# An antibody Fv against the helical face of FliT

A lone cysteine sits among the helices of the flagellar protein FliT from Rhodovibrio, on a hydrophobic patch bordered by charged side chains. This patch was the site addressed by an antibody Fv. All structures and binding effects here were computed rather than measured, and they may be mistaken.

Target sequence: MTASSTDSAIDTRLDDLLAEARGIENALAAGHEQDATELETGIQNICTDIAALPRESARTYLPRLQDLTDALDRISGTMRGRLDGLSAELKQHGARKTAVRAYGKAGSTSSTPTGRR

Starting design: VH: EVQLVESGGDLVKPGGSLKLSCAASGFLVSRRNMSWVRQTPDKRLEWVATINYKTGDTYYPDTVKGRFTISRDNAKNTLYLQMSSLKSEDTAMYYCTRFINIDIAPLYTPQYWGQGTSVTVSS VL: NIMMTQSPSSLAVSAGEKVTMNCKSSQSVFNEELYIDELAWYQQKPGQSPKLLIYWAEFRYSGVPDRFTGSGSGTDFTLTISSVQTEDLAVYYCHQSLQPGDQTFGGGTKLEIK

A model of the two together, with the target as the first chain:
Amino acid sequence: MTASSTDSAIDTRLDDLLAEARGIENALAAGHEQDATELETGIQNICTDIAALPRESARTYLPRLQDLTDALDRISGTMRGRLDGLSAELKQHGARKTAVRAYGKAGSTSSTPTGRR
Amino acid sequence: EVQLVESGGDLVKPGGSLKLSCAASGFLVSRRNMSWVRQTPDKRLEWVATINYKTGDTYYPDTVKGRFTISRDNAKNTLYLQMSSLKSEDTAMYYCTRFINIDIAPLYTPQYWGQGTSVTVSS
Amino acid sequence: NIMMTQSPSSLAVSAGEKVTMNCKSSQSVFNEELYIDELAWYQQKPGQSPKLLIYWAEFRYSGVPDRFTGSGSGTDFTLTISSVQTEDLAVYYCHQSLQPGDQTFGGGTKLEIK
Repeated sequence: MTASSTDSAIDTRLDDLLAEARGIENALAAGHEQDATELETGIQNICTDIAALPRESARTYLPRLQDLTDALDRISGTMRGRLDGLSAELKQHGARKTAVRAYGKAGSTSSTPTGRR
Repeated sequence: EVQLVESGGDLVKPGGSLKLSCAASGFLVSRRNMSWVRQTPDKRLEWVATINYKTGDTYYPDTVKGRFTISRDNAKNTLYLQMSSLKSEDTAMYYCTRFINIDIAPLYTPQYWGQGTSVTVSS
Repeated sequence: NIMMTQSPSSLAVSAGEKVTMNCKSSQSVFNEELYIDELAWYQQKPGQSPKLLIYWAEFRYSGVPDRFTGSGSGTDFTLTISSVQTEDLAVYYCHQSLQPGDQTFGGGTKLEIK
């Protein structure tokens, strides 16, 4: 109920999201398909909650929030680059529909209102 | 990995025009605030243009306002700096930058810098 | 416009020594909305682009060695290198970004290793 209790929950949520982001980056580096939808939703939710805190409390989370947002940028950029490469290969080979389904999930969440705040 | 690659720097005469490009990869220019920063021959750094990705608002110091225009092409994932009425004091290395972001407020601290493109304004 | 003054303009030290350099702004760079000082430090090694070292006055950017420490608030800021390494040869710049239309760099501090 106290600010300390709320801070502890936000600490855990940030660390869990950072670990999730690292896991996605590692899997992408290994060539596996990934879905960043839960990560993006989790980032949006924690941004809203941090923005509602007293400013002195919110300040302590900003460096990890920056790390998390930067990780999402890298993930999104990697997925965008693979989609562009696969689109070029699919035009050459005619197997377009499979690649579009795999990358459409990640692309559909990248334009959501994360930038509205 | 985030990369910024500037191009279009050249030798131009005073009064001339030049358009610089910054090809971005590892993020979408449509989703991040970006800027141009120049370094003059005496090694001083000077901010010259910013674009807010959300509002489209642009900002310039008085030294270049009215002569420089920052813009982007989201389809090409590319940032531009259109320079006109160039002067000798515009001679510099021009860097493309992307700002840090935390989503909850706009921030204007350059996080990533390109390698720069050189502009020389000389008779 | 917020002016940034760095001191000293240059210094030379032996490897292993502690280095302190200062940055002073003509006005507060404190962002009341986020409760942070919008002051950053950049390192520029010869022939390279600037690299972010410290942001919001005190936070080390990812990958920056812990010998680099930022401190200060309001108008007076300090970059400290606890034990200088030969690869720290660079010019160091401070930068304020409180307003999108008023961003300024200090004149730089050139660090040389004897």

H: and L: mark the binder's heavy and light chains, each numbered sequentially, and residues without a prefix belong to the target. Each round mutated the baseline, the best design up to that point.

## Round 1

H:p.Arg98Tyr removed salt bridges to Asp70 and Asp73. L:p.Tyr35Asp replaced a ring lying against Arg55, Glu56 and Arg59, and L:p.Trp56Tyr one covering Leu62 and Pro63. The resulting binder was predicted to grip the target less firmly than the baseline.

H:Tyr98 made no lasting contact, although H:Arg32 picked up Asp70. L:Asp35 kept only Arg55 and a backbone hydrogen bond to Arg59, and L:Tyr56 only Leu62. Thinner light-chain packing may have been the cost.

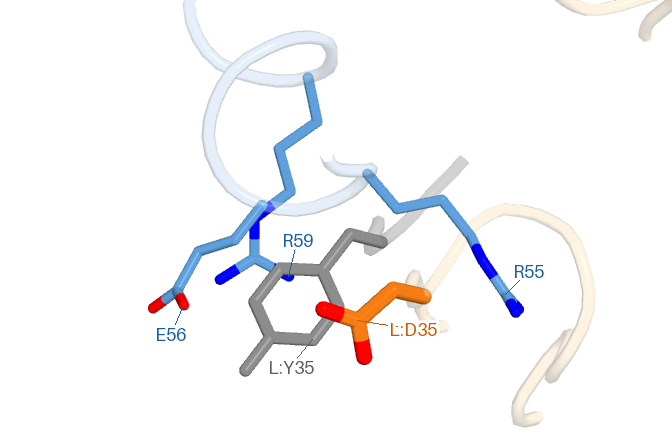
L:p.Tyr35Asp beside Arg55, Glu56 and Arg59, with the old side chain gray, the new one orange and target residues blue. Throughout, dashed lines are the polar contacts of just the one model drawn; a bond that most other predictions lack is treated as absent in the text.

## Round 2

L:p.Tyr35Asp was combined with L:p.Glu58Tyr, which removed a salt bridge to Arg59, and L:p.Phe59Leu, which replaced a ring against Arg59 and Pro63. With these, the binder was expected to bind far less tightly.

No reliable binding mode emerged. All three original residues had touched Arg59, so its surroundings were probably disrupted.

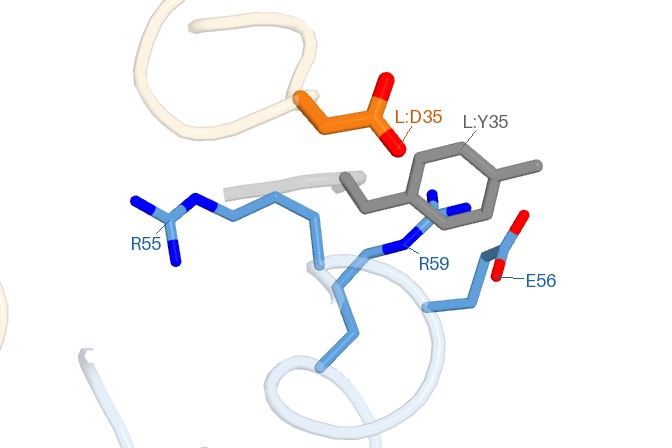
L:p.Tyr35Asp with Arg55, Glu56 and Arg59.

## Round 3

H:p.Ile102Leu altered a side chain nestled against Leu62, Leu65 and Gln66, and H:p.Asp103Leu one that grazed Ile43 and Cys47. L:p.Tyr35Asn removed the ring along Arg55, Glu56 and Arg59. Should these be made, the prediction ran, recognition would deteriorate.

H:Leu103 settled against Cys47, but H:Leu102 lost Leu65. L:Asn35 hydrogen-bonded to Glu56 while giving up packing on it and Arg59. The lost packing plausibly outweighed the gains.

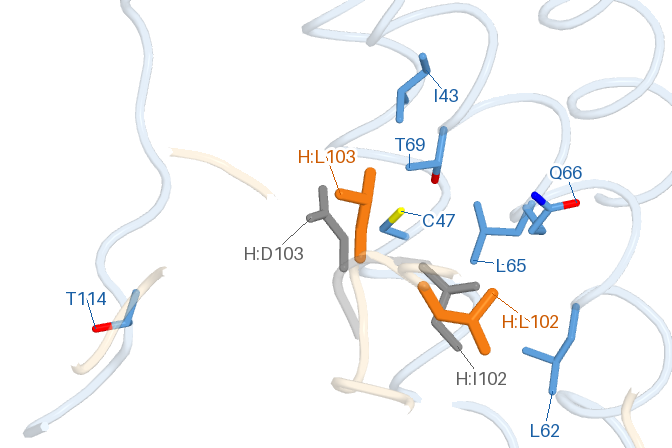
H:p.Ile102Leu and H:p.Asp103Leu near Ile43, Cys47, Leu62, Leu65 and Gln66.

## Round 4

L:p.Phe59Asp alone replaced the ring resting on Arg59 and Pro63. Its predicted effect on binding was a probable improvement, and it became the baseline.

L:Asp59 formed a salt bridge with Arg59 and still touched Pro63. In this background, a carboxylate beside L:Glu58 apparently suited the positive guanidinium better than a ring did.

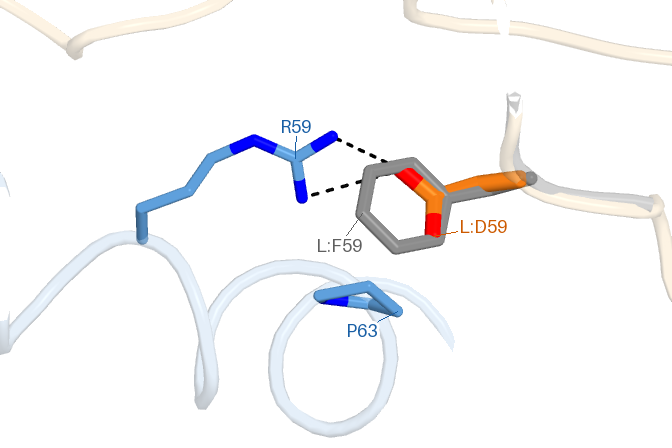
L:p.Phe59Asp with Arg59 and Pro63.

## Round 5

H:p.Ile102Phe enlarged the residue against Leu62, Leu65 and Gln66. L:p.Leu34Asp put a charge where leucine had met Leu62, and L:p.Ile36Leu reshaped a contact with Arg59. The modelling suggested that these might render the binder far less potent at binding.

The complex could not be placed with confidence. Crowding or an acid beside hydrophobic Leu62 could each explain this.

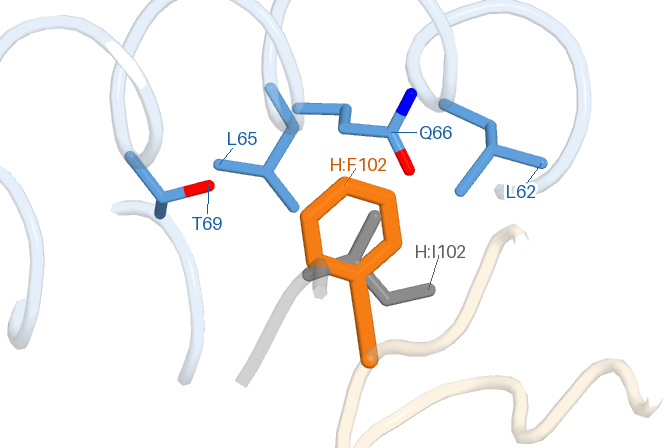
H:p.Ile102Phe among Leu62, Leu65, Gln66 and Thr69.

## Round 6

H:p.Phe27Tyr changed a residue by then without steady contact, and L:p.Tyr61His one that skimmed Gln66 and Asp70. L:p.Tyr35Arg replaced the ring along Arg55, Glu56 and Arg59. They yielded a binder predicted to grip far less firmly.

The binder shifted on the target. H:Tyr27 reached Asp73, but L:His61 lost touch and L:Arg35 only grazed Arg55. A positive charge between target arginines was probably unwelcome.

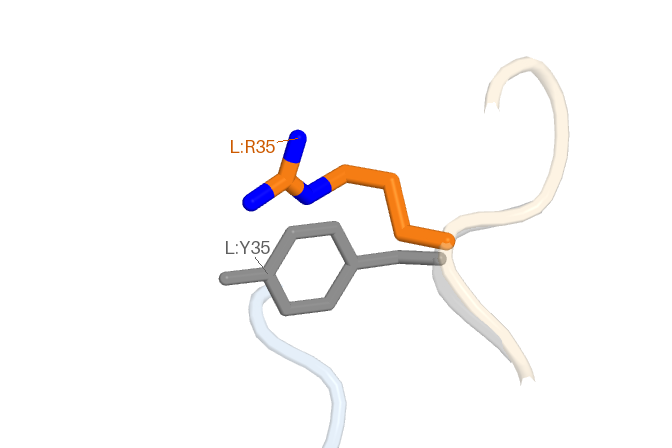
L:p.Tyr35Arg, with the two designs superposed.

## Round 7

H:p.Ser30Arg changed a residue without steady contact, L:p.Tyr35Asp again removed the tyrosine ring, and L:p.Asp59Phe undid the salt bridge to Arg59. With these, much weaker binding was expected.

H:Arg30 found no partner, L:Asp35 hardly reached Arg55, Glu56 or Arg59, and L:Phe59 touched only Pro63. Losing packing and charge pairing around Arg59 together was the likely cause.

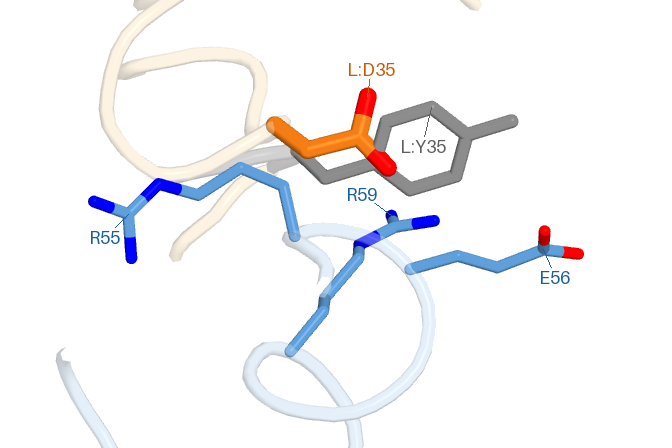
L:p.Tyr35Asp next to Arg55, Glu56 and Arg59.

## Round 8

H:p.Ile100Leu changed a residue that brushed Gln66, and H:p.Asp103Arg one that brushed Ile43, Cys47 and Thr69. L:p.Glu33Arg replaced a residue with a backbone hydrogen bond to Arg55. Recognition was predicted to improve, and all three were carried forward.

H:Arg103 lay along Ile43, Cys47 and Thr69 and formed a salt bridge with Glu40. H:Leu100 packed against Gln66, while L:Arg33 only skimmed Arg55. Arginine's long aliphatic stem and charged tip seemed well matched to a hydrophobic patch ending in an acid, though its contribution was not isolated.

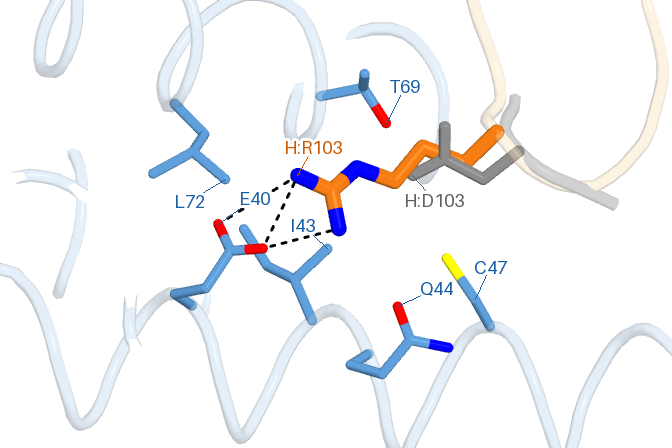
H:p.Asp103Arg with Glu40, Ile43, Cys47 and Thr69.

## Round 9

H:p.Arg103Lys altered the side chain spanning Cys47 and Glu40. L:p.Ile36Tyr enlarged a contact with Arg59, and L:p.Tyr61Ala trimmed a ring at the fringe of Gln66 and Asp70. The computed verdict was a probable large impairment of binding.

No dependable complex was obtained. Lysine kept the charge but may have lacked arginine's reach, or L:Tyr36 may have crowded Arg59.

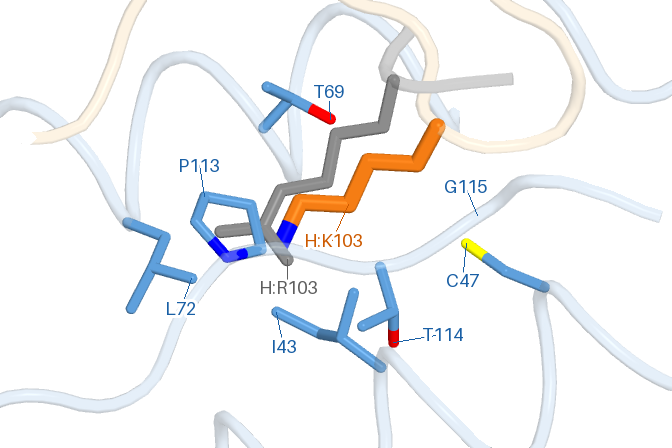
H:p.Arg103Lys near Ile43, Cys47, Thr69 and Leu72.

## Round 10

H:p.Asn52Asp and H:p.Phe99Asn changed residues with no steady target contact, while H:p.Arg98His removed a salt bridge to Asp70. By prediction, these might render the binder more potent at binding, and the variant became the baseline.

None of the new residues engaged the target steadily, so the contacts did not explain the gain. The salt bridge from H:Arg98 appeared dispensable here.

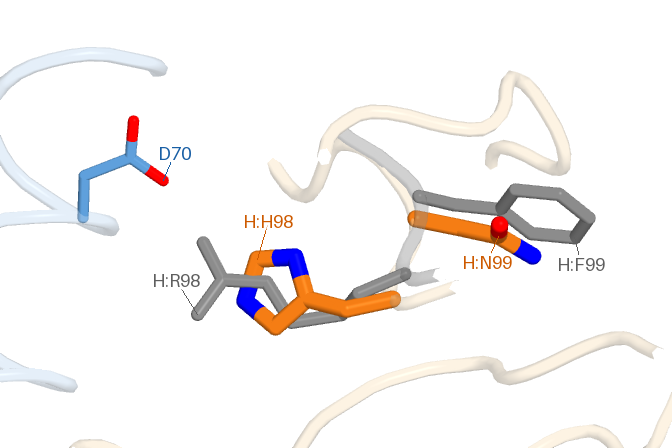
H:p.Arg98His and H:p.Phe99Asn with Asp70.

## Round 11

H:p.Arg32Ser removed salt bridges to Asp70 and Asp73, and H:p.Gln111Ser shortened a hydrogen-bond partner of Asp70. H:p.Ile102Gln put a polar group against Leu62, Leu65 and Gln66. The resulting binder was predicted to hold the target far less firmly.

Its position on the target was unresolved. The acidic pair and the leucine patch had probably both lost suitable partners.

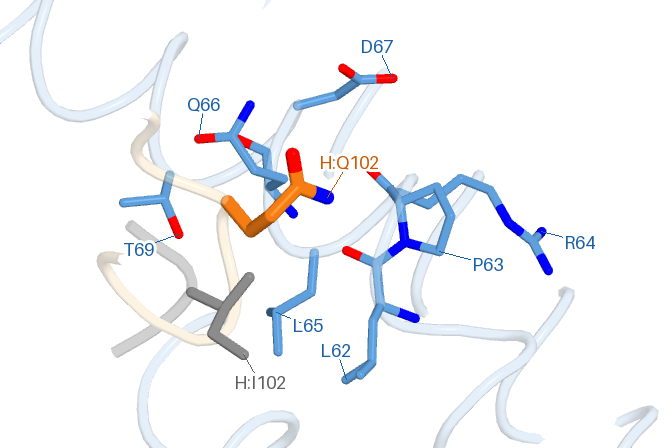
H:p.Ile102Gln near Leu62, Leu65 and Gln66, with the two designs superposed.

## Round 12

H:p.Arg103Trp replaced the arginine that paired with Glu40 and lay along Ile43, Cys47 and Thr69. L:p.Leu34Pro changed a residue loosely touching Arg55, Arg59 and Leu62, and L:p.Ile36Val shortened one against Arg59. With these, the binder was expected to bind much less tightly.

H:Trp103 packed against Gln44 and Cys47 without the salt bridge. L:Pro34 met Leu62 and L:Val36 kept Arg59, but the backbone hydrogen bonds from L:Glu32 to Arg55 and L:Tyr35 to Arg59 vanished. Proline may have distorted CDR-L1, compounding the loss at Glu40.

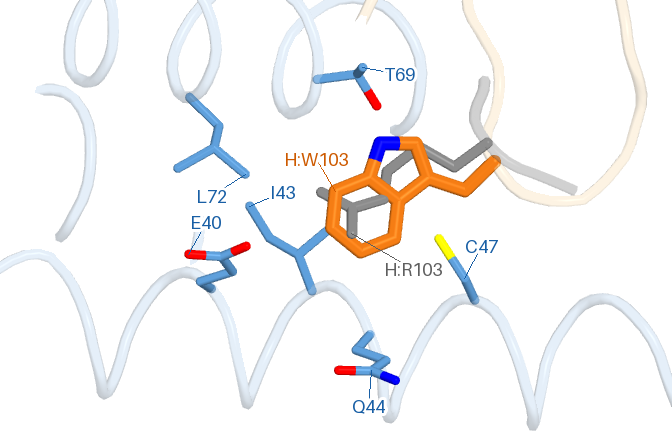
H:p.Arg103Trp with Glu40, Ile43, Gln44, Cys47 and Thr69.

## Round 13

H:p.His98Arg and L:p.Gln99Leu changed residues lacking steady contact, and L:p.Asp59Phe removed a salt bridge to Arg59. Recognition was predicted to continue essentially unaltered, so the baseline stayed.

H:Arg98 regained Asp70, L:Phe59 rested on Arg59 and Pro63, and L:Leu34 closed on Leu62, while L:Leu99 made no lasting contact. These gains may have offset the lost salt bridge.

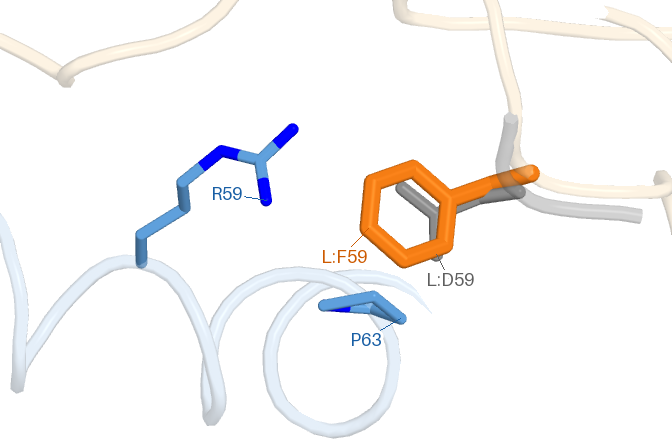
L:p.Asp59Phe with Arg59 and Pro63.

## Round 14

L:p.Arg33Leu and L:p.Leu34Val changed residues in light contact with Arg55, the latter also with Arg59 and Leu62. L:p.Tyr35Trp enlarged the ring along Arg55, Glu56 and Arg59. The computed effect on binding was a probable wash, and the baseline was kept.

L:Trp35 preserved the tyrosine's packing and backbone hydrogen bond. L:Leu33 took over the backbone bond to Arg55 from L:Glu32, and L:Val34 stayed peripheral. A broad aromatic face seemed sufficient at L:35.

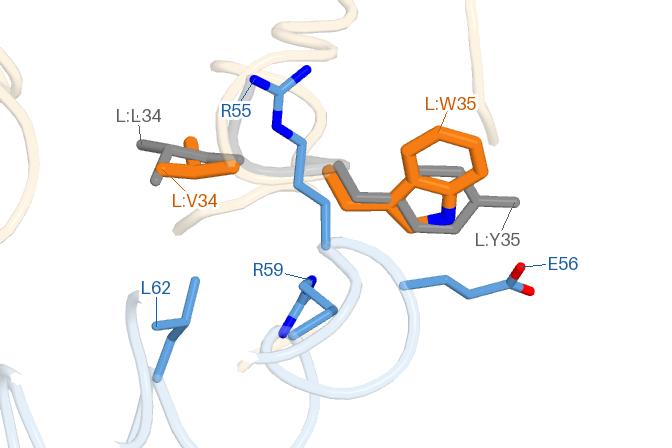
L:p.Tyr35Trp and L:p.Leu34Val with Arg55, Glu56, Arg59 and Leu62.

## Round 15

H:p.Gly26Glu added a side chain at the edge of Asp73, Arg74 and Gly77. H:p.Arg31Thr removed a salt bridge to Glu40, and H:p.Gln111Tyr replaced a hydrogen-bond partner of Asp70. The prediction was that these might leave the binder far less potent at binding.

The Fv moved, with H:Glu26 brushing Ser5 and Ala9, H:Tyr111 hydrogen-bonding to Asp15 and H:Thr31 out of contact. Losing polar anchors at both Glu40 and Asp70 may have allowed the drift.

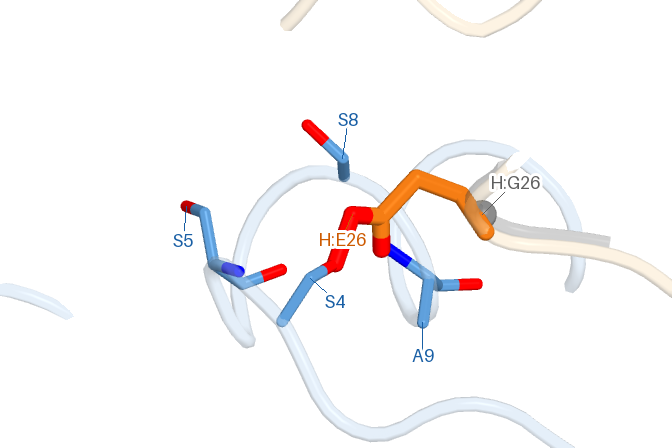
H:p.Gly26Glu near Ser4, Ser5, Ser8 and Ala9, with the two designs superposed.

## Round 16

L:p.Tyr35Ser removed the ring along Arg55, Glu56 and Arg59, L:p.Trp56Val the one over Leu62 and Pro63, and L:p.Tyr61Leu one grazing Asp70. They yielded a binder with a far weaker predicted grip.

No convincing arrangement was found. The smaller side chains probably could not cover the surface that the rings had buried.

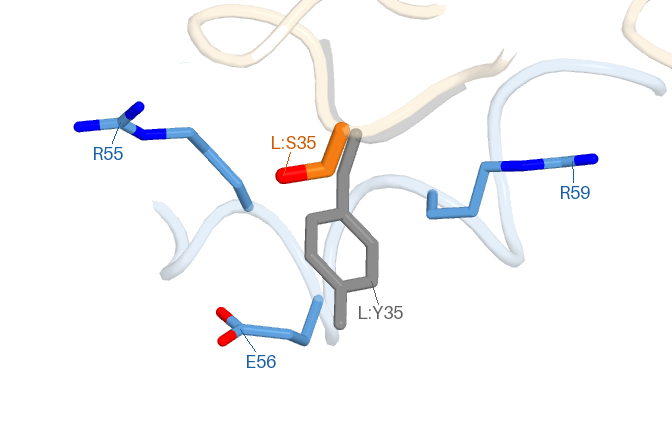
L:p.Tyr35Ser beside Arg55, Glu56 and Arg59, with the two designs superposed.

## Round 17

H:p.Leu28Asn made a contact with Ser76 and Arg80 polar. H:p.Ile102Phe enlarged the residue against Leu62, Leu65 and Gln66, and L:p.Tyr55Trp a framework residue skimming Pro63. With these, the binder was expected to bind far less tightly.

The binding mode was again uncertain. Both variants carrying H:Phe102 fared this way, which suggested limited room there, although each had other mutations.

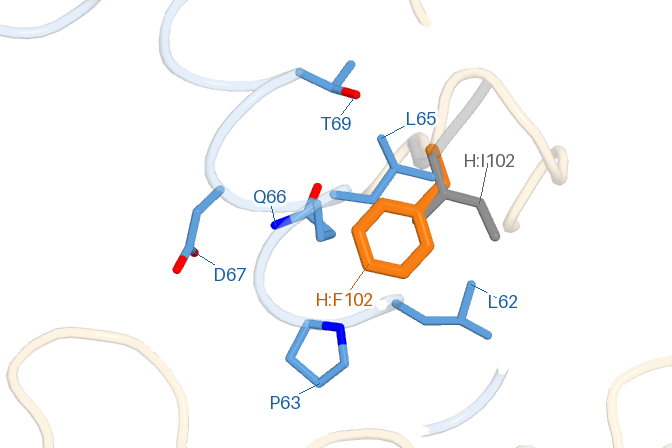
H:p.Ile102Phe near Leu62, Leu65, Gln66 and Thr69, with the two designs superposed.

## What the predictions favor

The best design was the baseline set in round 10, which had a confidently modelled interface and was predicted to bind far better than the start. It carried H:p.Asn52Asp, H:p.Arg98His, H:p.Phe99Asn, H:p.Ile100Leu, H:p.Asp103Arg, L:p.Glu33Arg and L:p.Phe59Asp.

Final design: VH: EVQLVESGGDLVKPGGSLKLSCAASGFLVSRRNMSWVRQTPDKRLEWVATIDYKTGDTYYPDTVKGRFTISRDNAKNTLYLQMSSLKSEDTAMYYCTHNLNIRIAPLYTPQYWGQGTSVTVSS VL: NIMMTQSPSSLAVSAGEKVTMNCKSSQSVFNERLYIDELAWYQQKPGQSPKLLIYWAEDRYSGVPDRFTGSGSGTDFTLTISSVQTEDLAVYYCHQSLQPGDQTFGGGTKLEIK

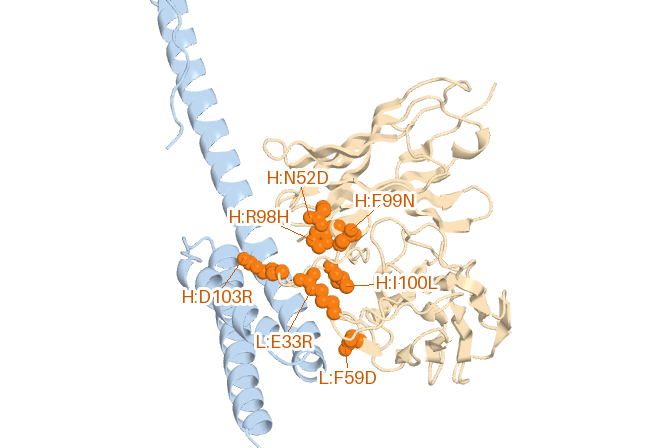
The final complex, with the target pale blue, the binder pale orange and side chains that differ from the start as orange spheres.

At the hydrophobic centre, the predictions favored aliphatic side chains from CDR-H3: H:Ile102 against Leu62 and Leu65, H:Ile104 against Cys47, Ala51 and Leu65, and H:Leu100 against Gln66. They favored positive charge facing the acids, with H:Arg103 and H:Arg31 at Glu40 and H:Arg32 at Asp70 and Asp73, supported by a hydrogen bond from H:Gln111 to Asp70. H:Leu28 covered Ser76 and Arg80.

Around Arg55 and Arg59, they favored rings and acids: tyrosine or tryptophan at L:35, L:Ile36 alongside, L:Glu58 and L:Asp59 paired with Arg59, and L:Trp56 over Leu62 and Pro63. Only L:p.Phe59Asp was tested alone, so the other preferences were inferred from contacts and combined mutations.

On that evidence, the changes to avoid were non-aromatic residues at L:35, a smaller side chain at L:56, proline at L:34, replacement of H:Ile102 or H:Arg103, and loss of the arginines at H:31 and H:32.